Student: Which surface of the target, the curli assembly and transport component CsgE from Alcanivorax, does this 93-residue minibinder cover?

The target sequence is: MWRAPRTALCITALFCLPPPATAQNEMDMGLVVDQTISPVGKRFYQQFSSERHYLFPDTPFTVAIYEQPSARSGSIITIKAFDTPLKRFVLSFAYHWDDDRVQALVRAVEIEVRRLKLNSLLVNNPDLAKDGY

The starting binder is: SVTLEQVKQIGNMHASRFKYNTKNMPPEERKKYDDFRKVLKGIRKLDDNAGDLKAQVEKRIKKLEELLKKGDYSEKDKRLINWLIRLLRRLIQ

Tutor: It covers the target's helical stretch from Y45 to Y54, nearby D99, and loops around M29 and P57, using its own first and fourth helices. All structures and binding outcomes here come from computation, not measurement.

Student: Explain what Q9K+L87W does to binding.

Tutor: It is predicted to impair binding severely. The binder's Q9 grazes target Y45, and its L87 rests on target M29. The mutant has no reliable pose. Tryptophan may be too bulky there, but the added charge could also be responsible.

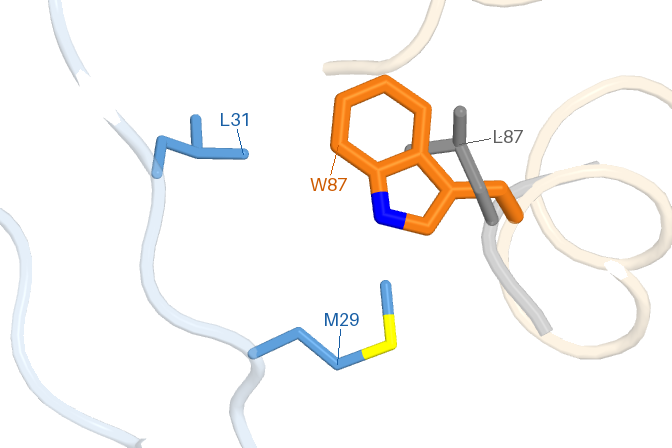
L87W near target M29 and L31, with the old side chain gray, the new one orange and target residues blue. Each close-up shows one of several predicted models, with close polar atoms joined by dashes; the text goes by what most predictions agree on, which may be fewer bonds.

Student: Is my colleague right that L80K binds more poorly than the starting design?

Tutor: Yes, much more poorly in the prediction. L80 packs against target Y54, and with lysine no convincing complex forms. A charge probably suits this hydrophobic contact badly.

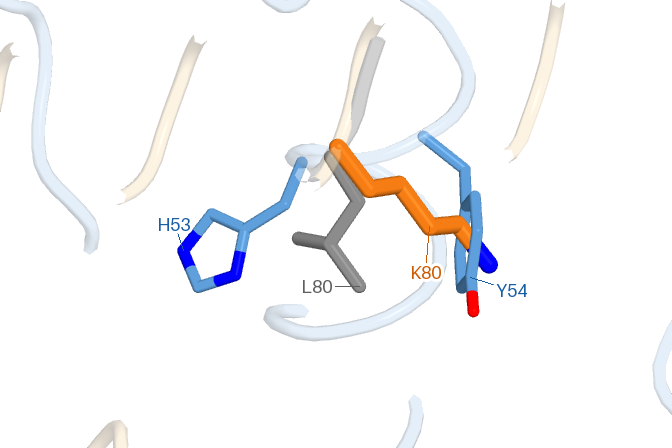
L80K laid onto the earlier pose, beside target H53 and Y54.

Student: What is the expected outcome of D77E+L80R?

Tutor: Likely much worse. Binder D77 hydrogen-bonds to target Y54, the ring L80 leans on, and the mutant's placement is uncertain. Another positive charge at 80 is a plausible cause, though D77E may contribute.

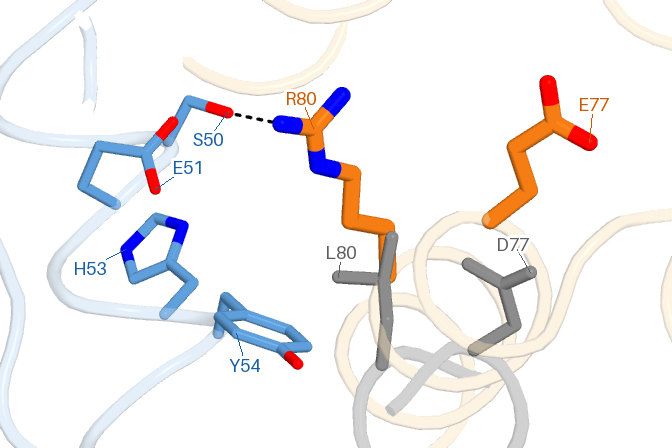
D77E+L80R near target S50, E51, H53 and Y54.

Student: What does R90N do?

Tutor: Predicted binding is about unchanged. R90 hydrogen-bonds to the backbone of target M27, whereas asparagine only brushes M27 and M29. Binder V2 gains contact with target L31. The arginine's bond seems dispensable, and the starting design stays ahead by default.

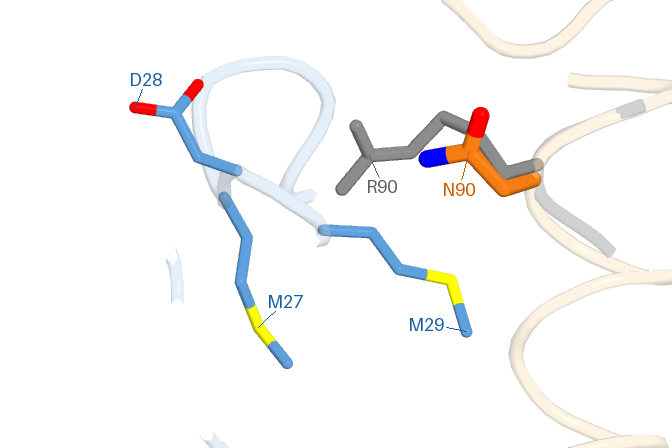
R90N beside target M27, D28 and M29.

Student: Would Q9M+K76A bind more poorly?

Tutor: Yes, it is predicted to be worse. Alanine gives up K76's packing on target Y54, and the binder shifts pose, with M9 on target F61 and K117 instead of near Y45. Either substitution could drive the move.

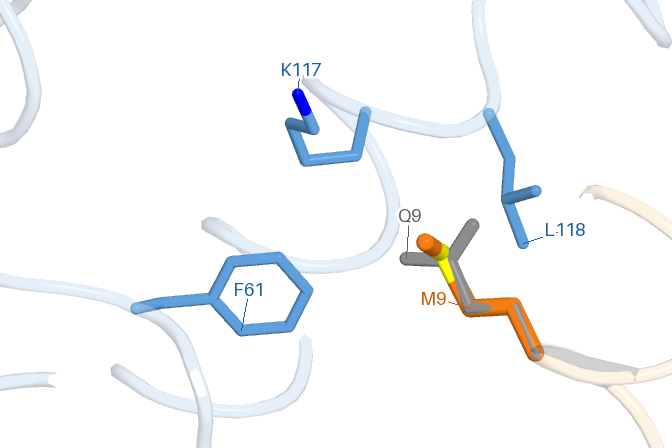
Q9M near target F61, K117 and L118, with the old binder laid onto the new pose.

Student: And the outlook for K76N?

Tutor: A large predicted loss, with no dependable pose. Lysine's long hydrocarbon stem can lie against target Y54, which neither asparagine nor alanine is likely to reproduce.

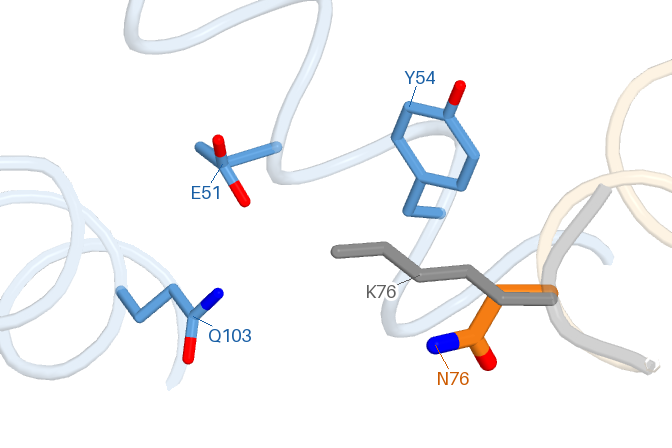
K76N laid onto the earlier pose, near target E51, Y54 and Q103.

Student: Explain the effect of M13I.

Tutor: It greatly enhances predicted binding. M13 packs on target Y45, Q46 and S49; isoleucine keeps Y45 and Q46 and exchanges S49 for S50. Binder H14 also gains contact with target Y54. The shorter, branched side chain may seat the helices more snugly. This mutant becomes the best design so far, and the base for further substitutions.

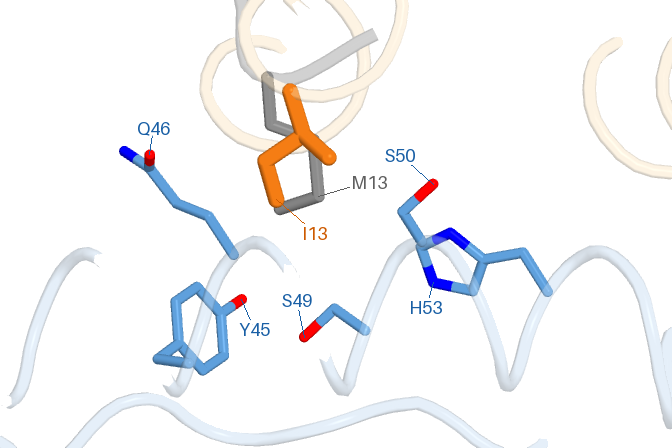
M13I among target Y45, Q46, S49, S50 and H53.

Student: My colleague expects R17A+R90E to bind more poorly than that design. Does it?

Tutor: The prediction agrees, by a wide margin, and gives no trustworthy pose. R17 packs on target Q47 and S50, hydrogen-bonds to S50, and forms salt bridges with E51 and D99. Alanine cannot supply that polar chemistry. R90E also puts a negative charge where arginine meets target M27 and M29, so the blame cannot be separated.

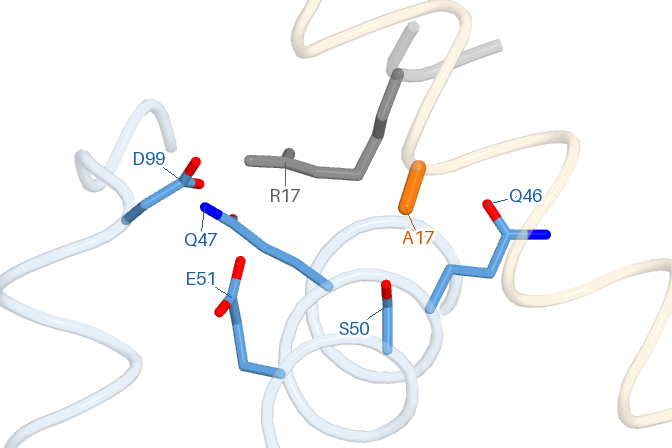
R17A near target Q46, Q47, S50, E51 and D99.

Student: What should I expect from D77I+R79E?

Tutor: Much weaker predicted binding, without a settled pose. Isoleucine cannot make D77's hydrogen bond to target Y54. R79 packs on target P57, and glutamate there might be repelled by neighboring D58. Neither effect is isolated.

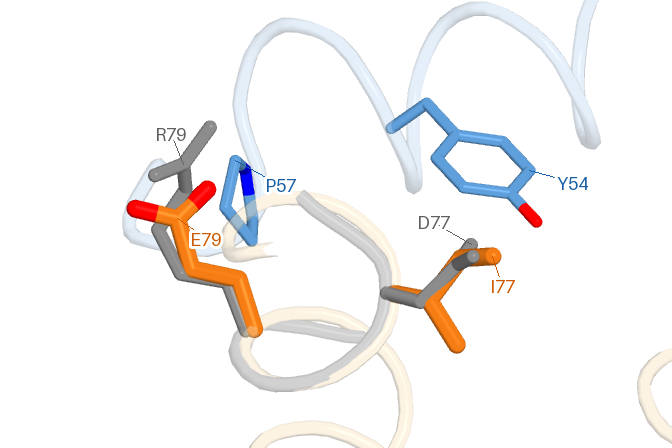
D77I+R79E laid onto the earlier pose, beside target Y54 and P57.

Student: What does L80K do with I13 present?

Tutor: It again sharply impairs predicted binding. L80 now packs on both target H53 and Y54, and lysine leaves the placement unresolved. The gain at 13 does not rescue it.

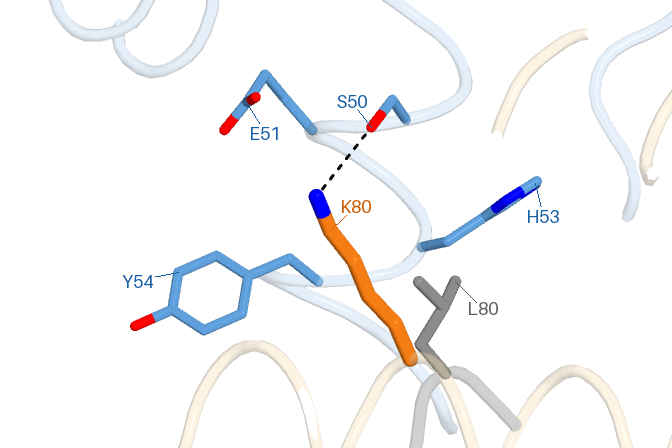
L80K near target S50, E51, H53 and Y54.

Student: Is R86Y a poorer binder than the best design so far?

Tutor: Yes, far poorer as modelled, with no credible pose. R86 packs on target M27 and M29, hydrogen-bonds to the P57 backbone and pairs with D58. Tyrosine cannot form that salt bridge, which probably helps anchor the fourth helix.

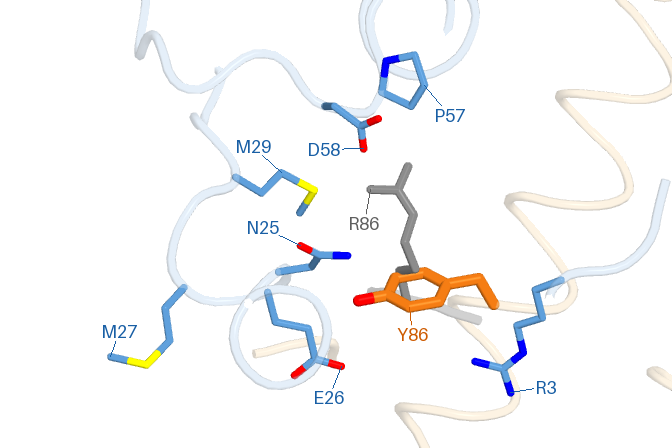
R86Y near target M27, M29, P57 and D58.

Student: Give me the expected result for F18L+N21K.

Tutor: Likely improved. N21 has no lasting target contact, while K21 forms a salt bridge with target E51. L18 only skims target Y54, where F18 packed, and binder R17 loses its contacts with target S50. The new charge pair may outweigh those losses, but neither substitution is tested alone. Both join M13I in the best design so far.

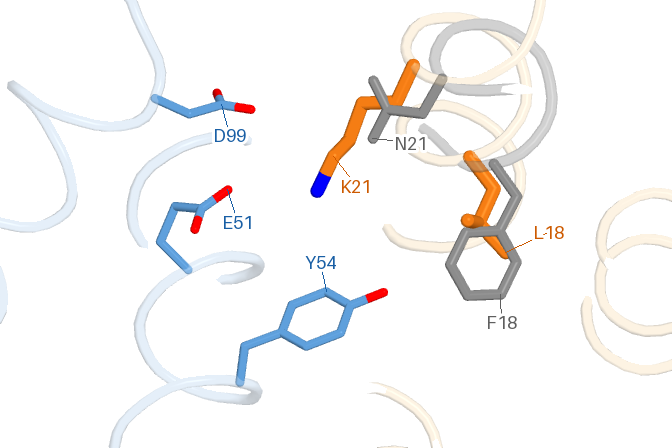
F18L+N21K near target E51, Y54 and D99.

Student: How does D77E+R86Y affect that design?

Tutor: Predicted binding falls steeply, and the pose is indeterminate. The substitutions disturb D77's bond to target Y54 and R86's links to target P57 and D58. Given its earlier result alone, R86Y could be enough.

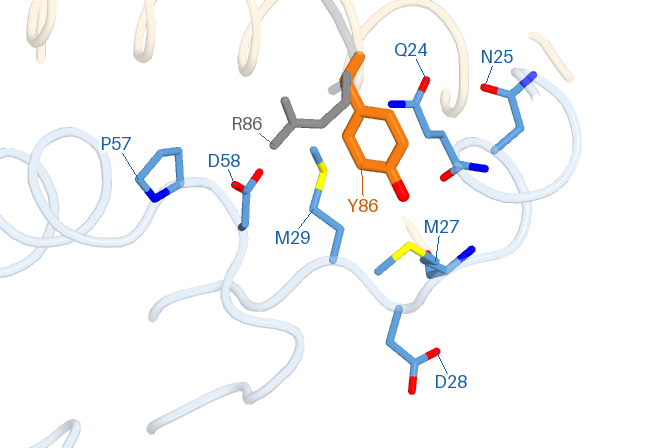
R86Y laid onto the earlier pose, near target M27, D28, M29, P57 and D58.

Student: Does W83F+R90N bind more poorly, as my colleague suspects?

Tutor: No, predicted binding is comparable. Phenylalanine keeps W83's packing on target M29, L31, H53 and P57, though not its hydrogen bond to the P57 backbone. N90 bonds to the backbone of target E26 instead of M27. Among other shifts, binder R17 regains target S50 and K21 loses its salt bridge. An aromatic ring seems sufficient at 83, but the mutant is not adopted.

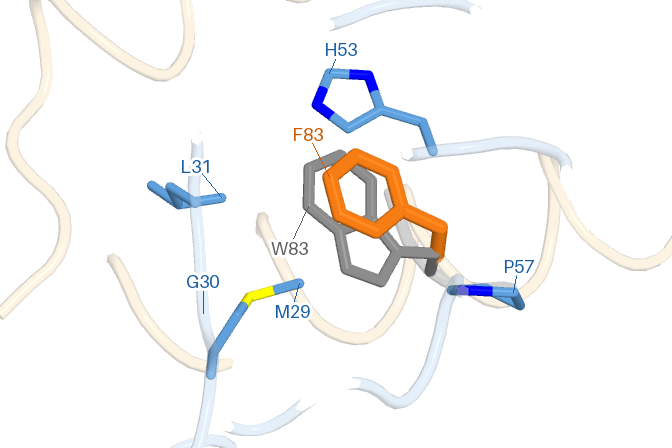
W83F among target M29, G30, L31, H53 and P57.

Student: What is the forecast for R79K+W83F?

Tutor: Likely comparable, so it is not kept. F83 again preserves the packing, and K79, like R79, sits at the fringe by target P57. Binder R17 and R90 gain contacts, while the K21 salt bridge and D77's bond to target Y54 disappear. Neither lost link appears indispensable.

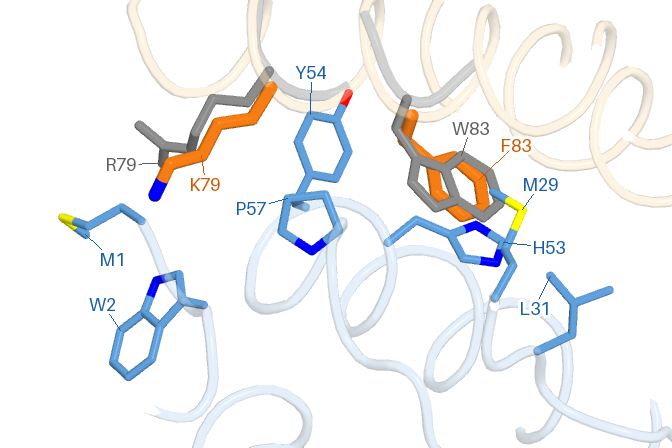
R79K+W83F near target M29, L31, H53, Y54 and P57.

Student: Explain what D77E+W83M does.

Tutor: It impairs predicted binding. M83 keeps target M29, H53 and P57 but loses L31 and the backbone bond, and E77 merely grazes Y54. Binder Q9 and K21 also lose their links to target D34 and E51. A flexible chain may fill this site less well than a ring, though D77E clouds the comparison.

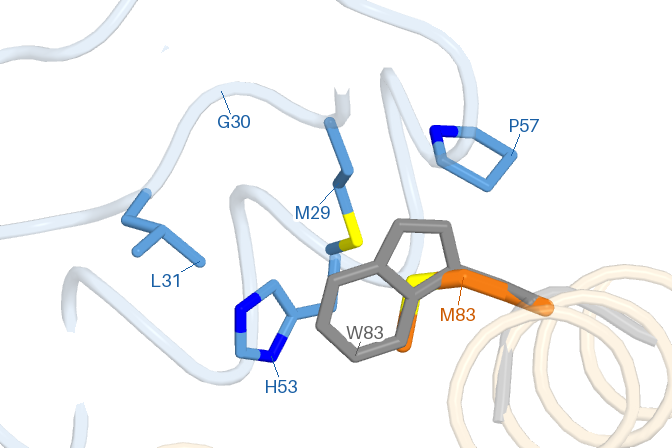
W83M among target M29, G30, L31, H53 and P57.

Student: Would L87M+R90F bind more poorly?

Tutor: Yes, the predicted loss is large. M87 still packs on target M29, and F90 lies on M27 and M29 without arginine's backbone bond. Binder D77 loses its bond to target Y54. These modest changes do not explain so large a drop.

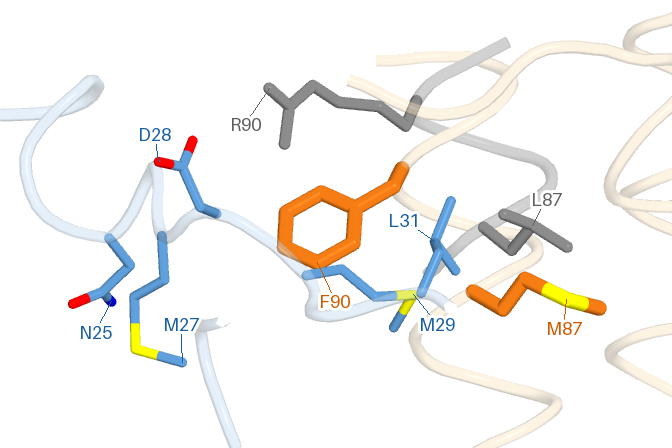
L87M+R90F near target N25, M27, D28, M29 and L31.

Student: What is expected of R90N alone on the best design so far?

Tutor: Likely comparable, so it is not carried forward. N90 has no persistent target contact, giving up M27, while binder R86 picks up target M29. Again, the arginine seems optional.

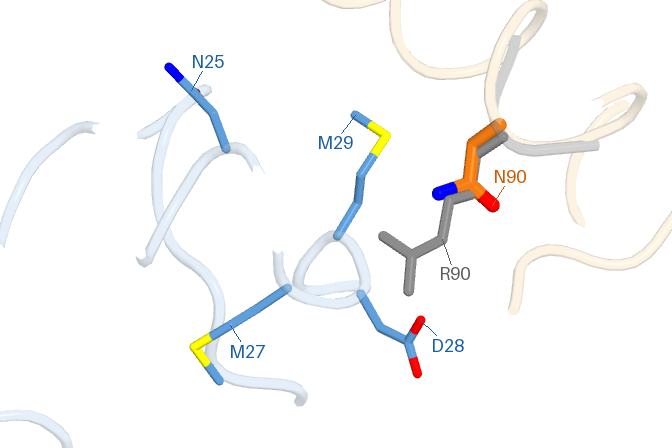
R90N near target N25, M27, D28 and M29.

Student: Which design is best overall?

Tutor: M13I+F18L+N21K, predicted to bind far better than the start, with a confidently modelled interface.

Its sequence is: SVTLEQVKQIGNIHASRLKYKTKNMPPEERKKYDDFRKVLKGIRKLDDNAGDLKAQVEKRIKKLEELLKKGDYSEKDKRLINWLIRLLRRLIQ

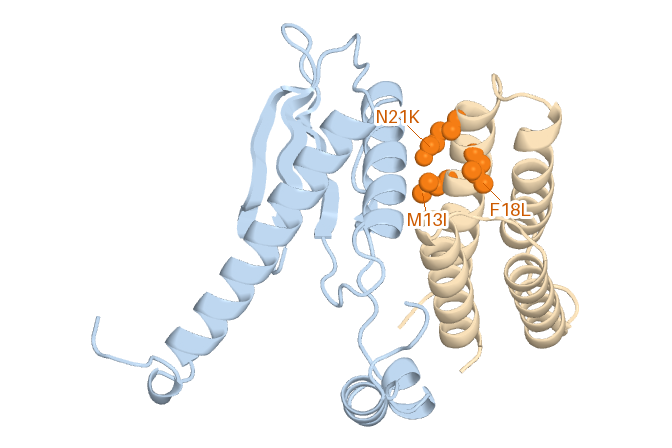
The final complex, with the target pale blue, the binder pale orange and side chains that differ from the start as orange spheres.

Student: So what does this target want from a binder?

Tutor: On the binder's first helix, the predictions favor isoleucine at 13 against target Y45, Q46 and S50, with I10 and H14 meeting target H53. They also favor positive R17 and K21 facing target D99 and E51, although the evidence for each comes from paired substitutions.

On the fourth helix, they favor long K76 and hydrophobic L80 against target Y54, with D77 alongside, an aromatic ring at 83 among target M29, L31, H53 and P57, and R86 paired with target D58. L87 stays on target M29, and position 90 accepts arginine or asparagine. They argue against positive charge at 80, short side chains at 76 and tyrosine at 86, and, less certainly, against methionine at 83 or bulky aromatics at 87 and 90.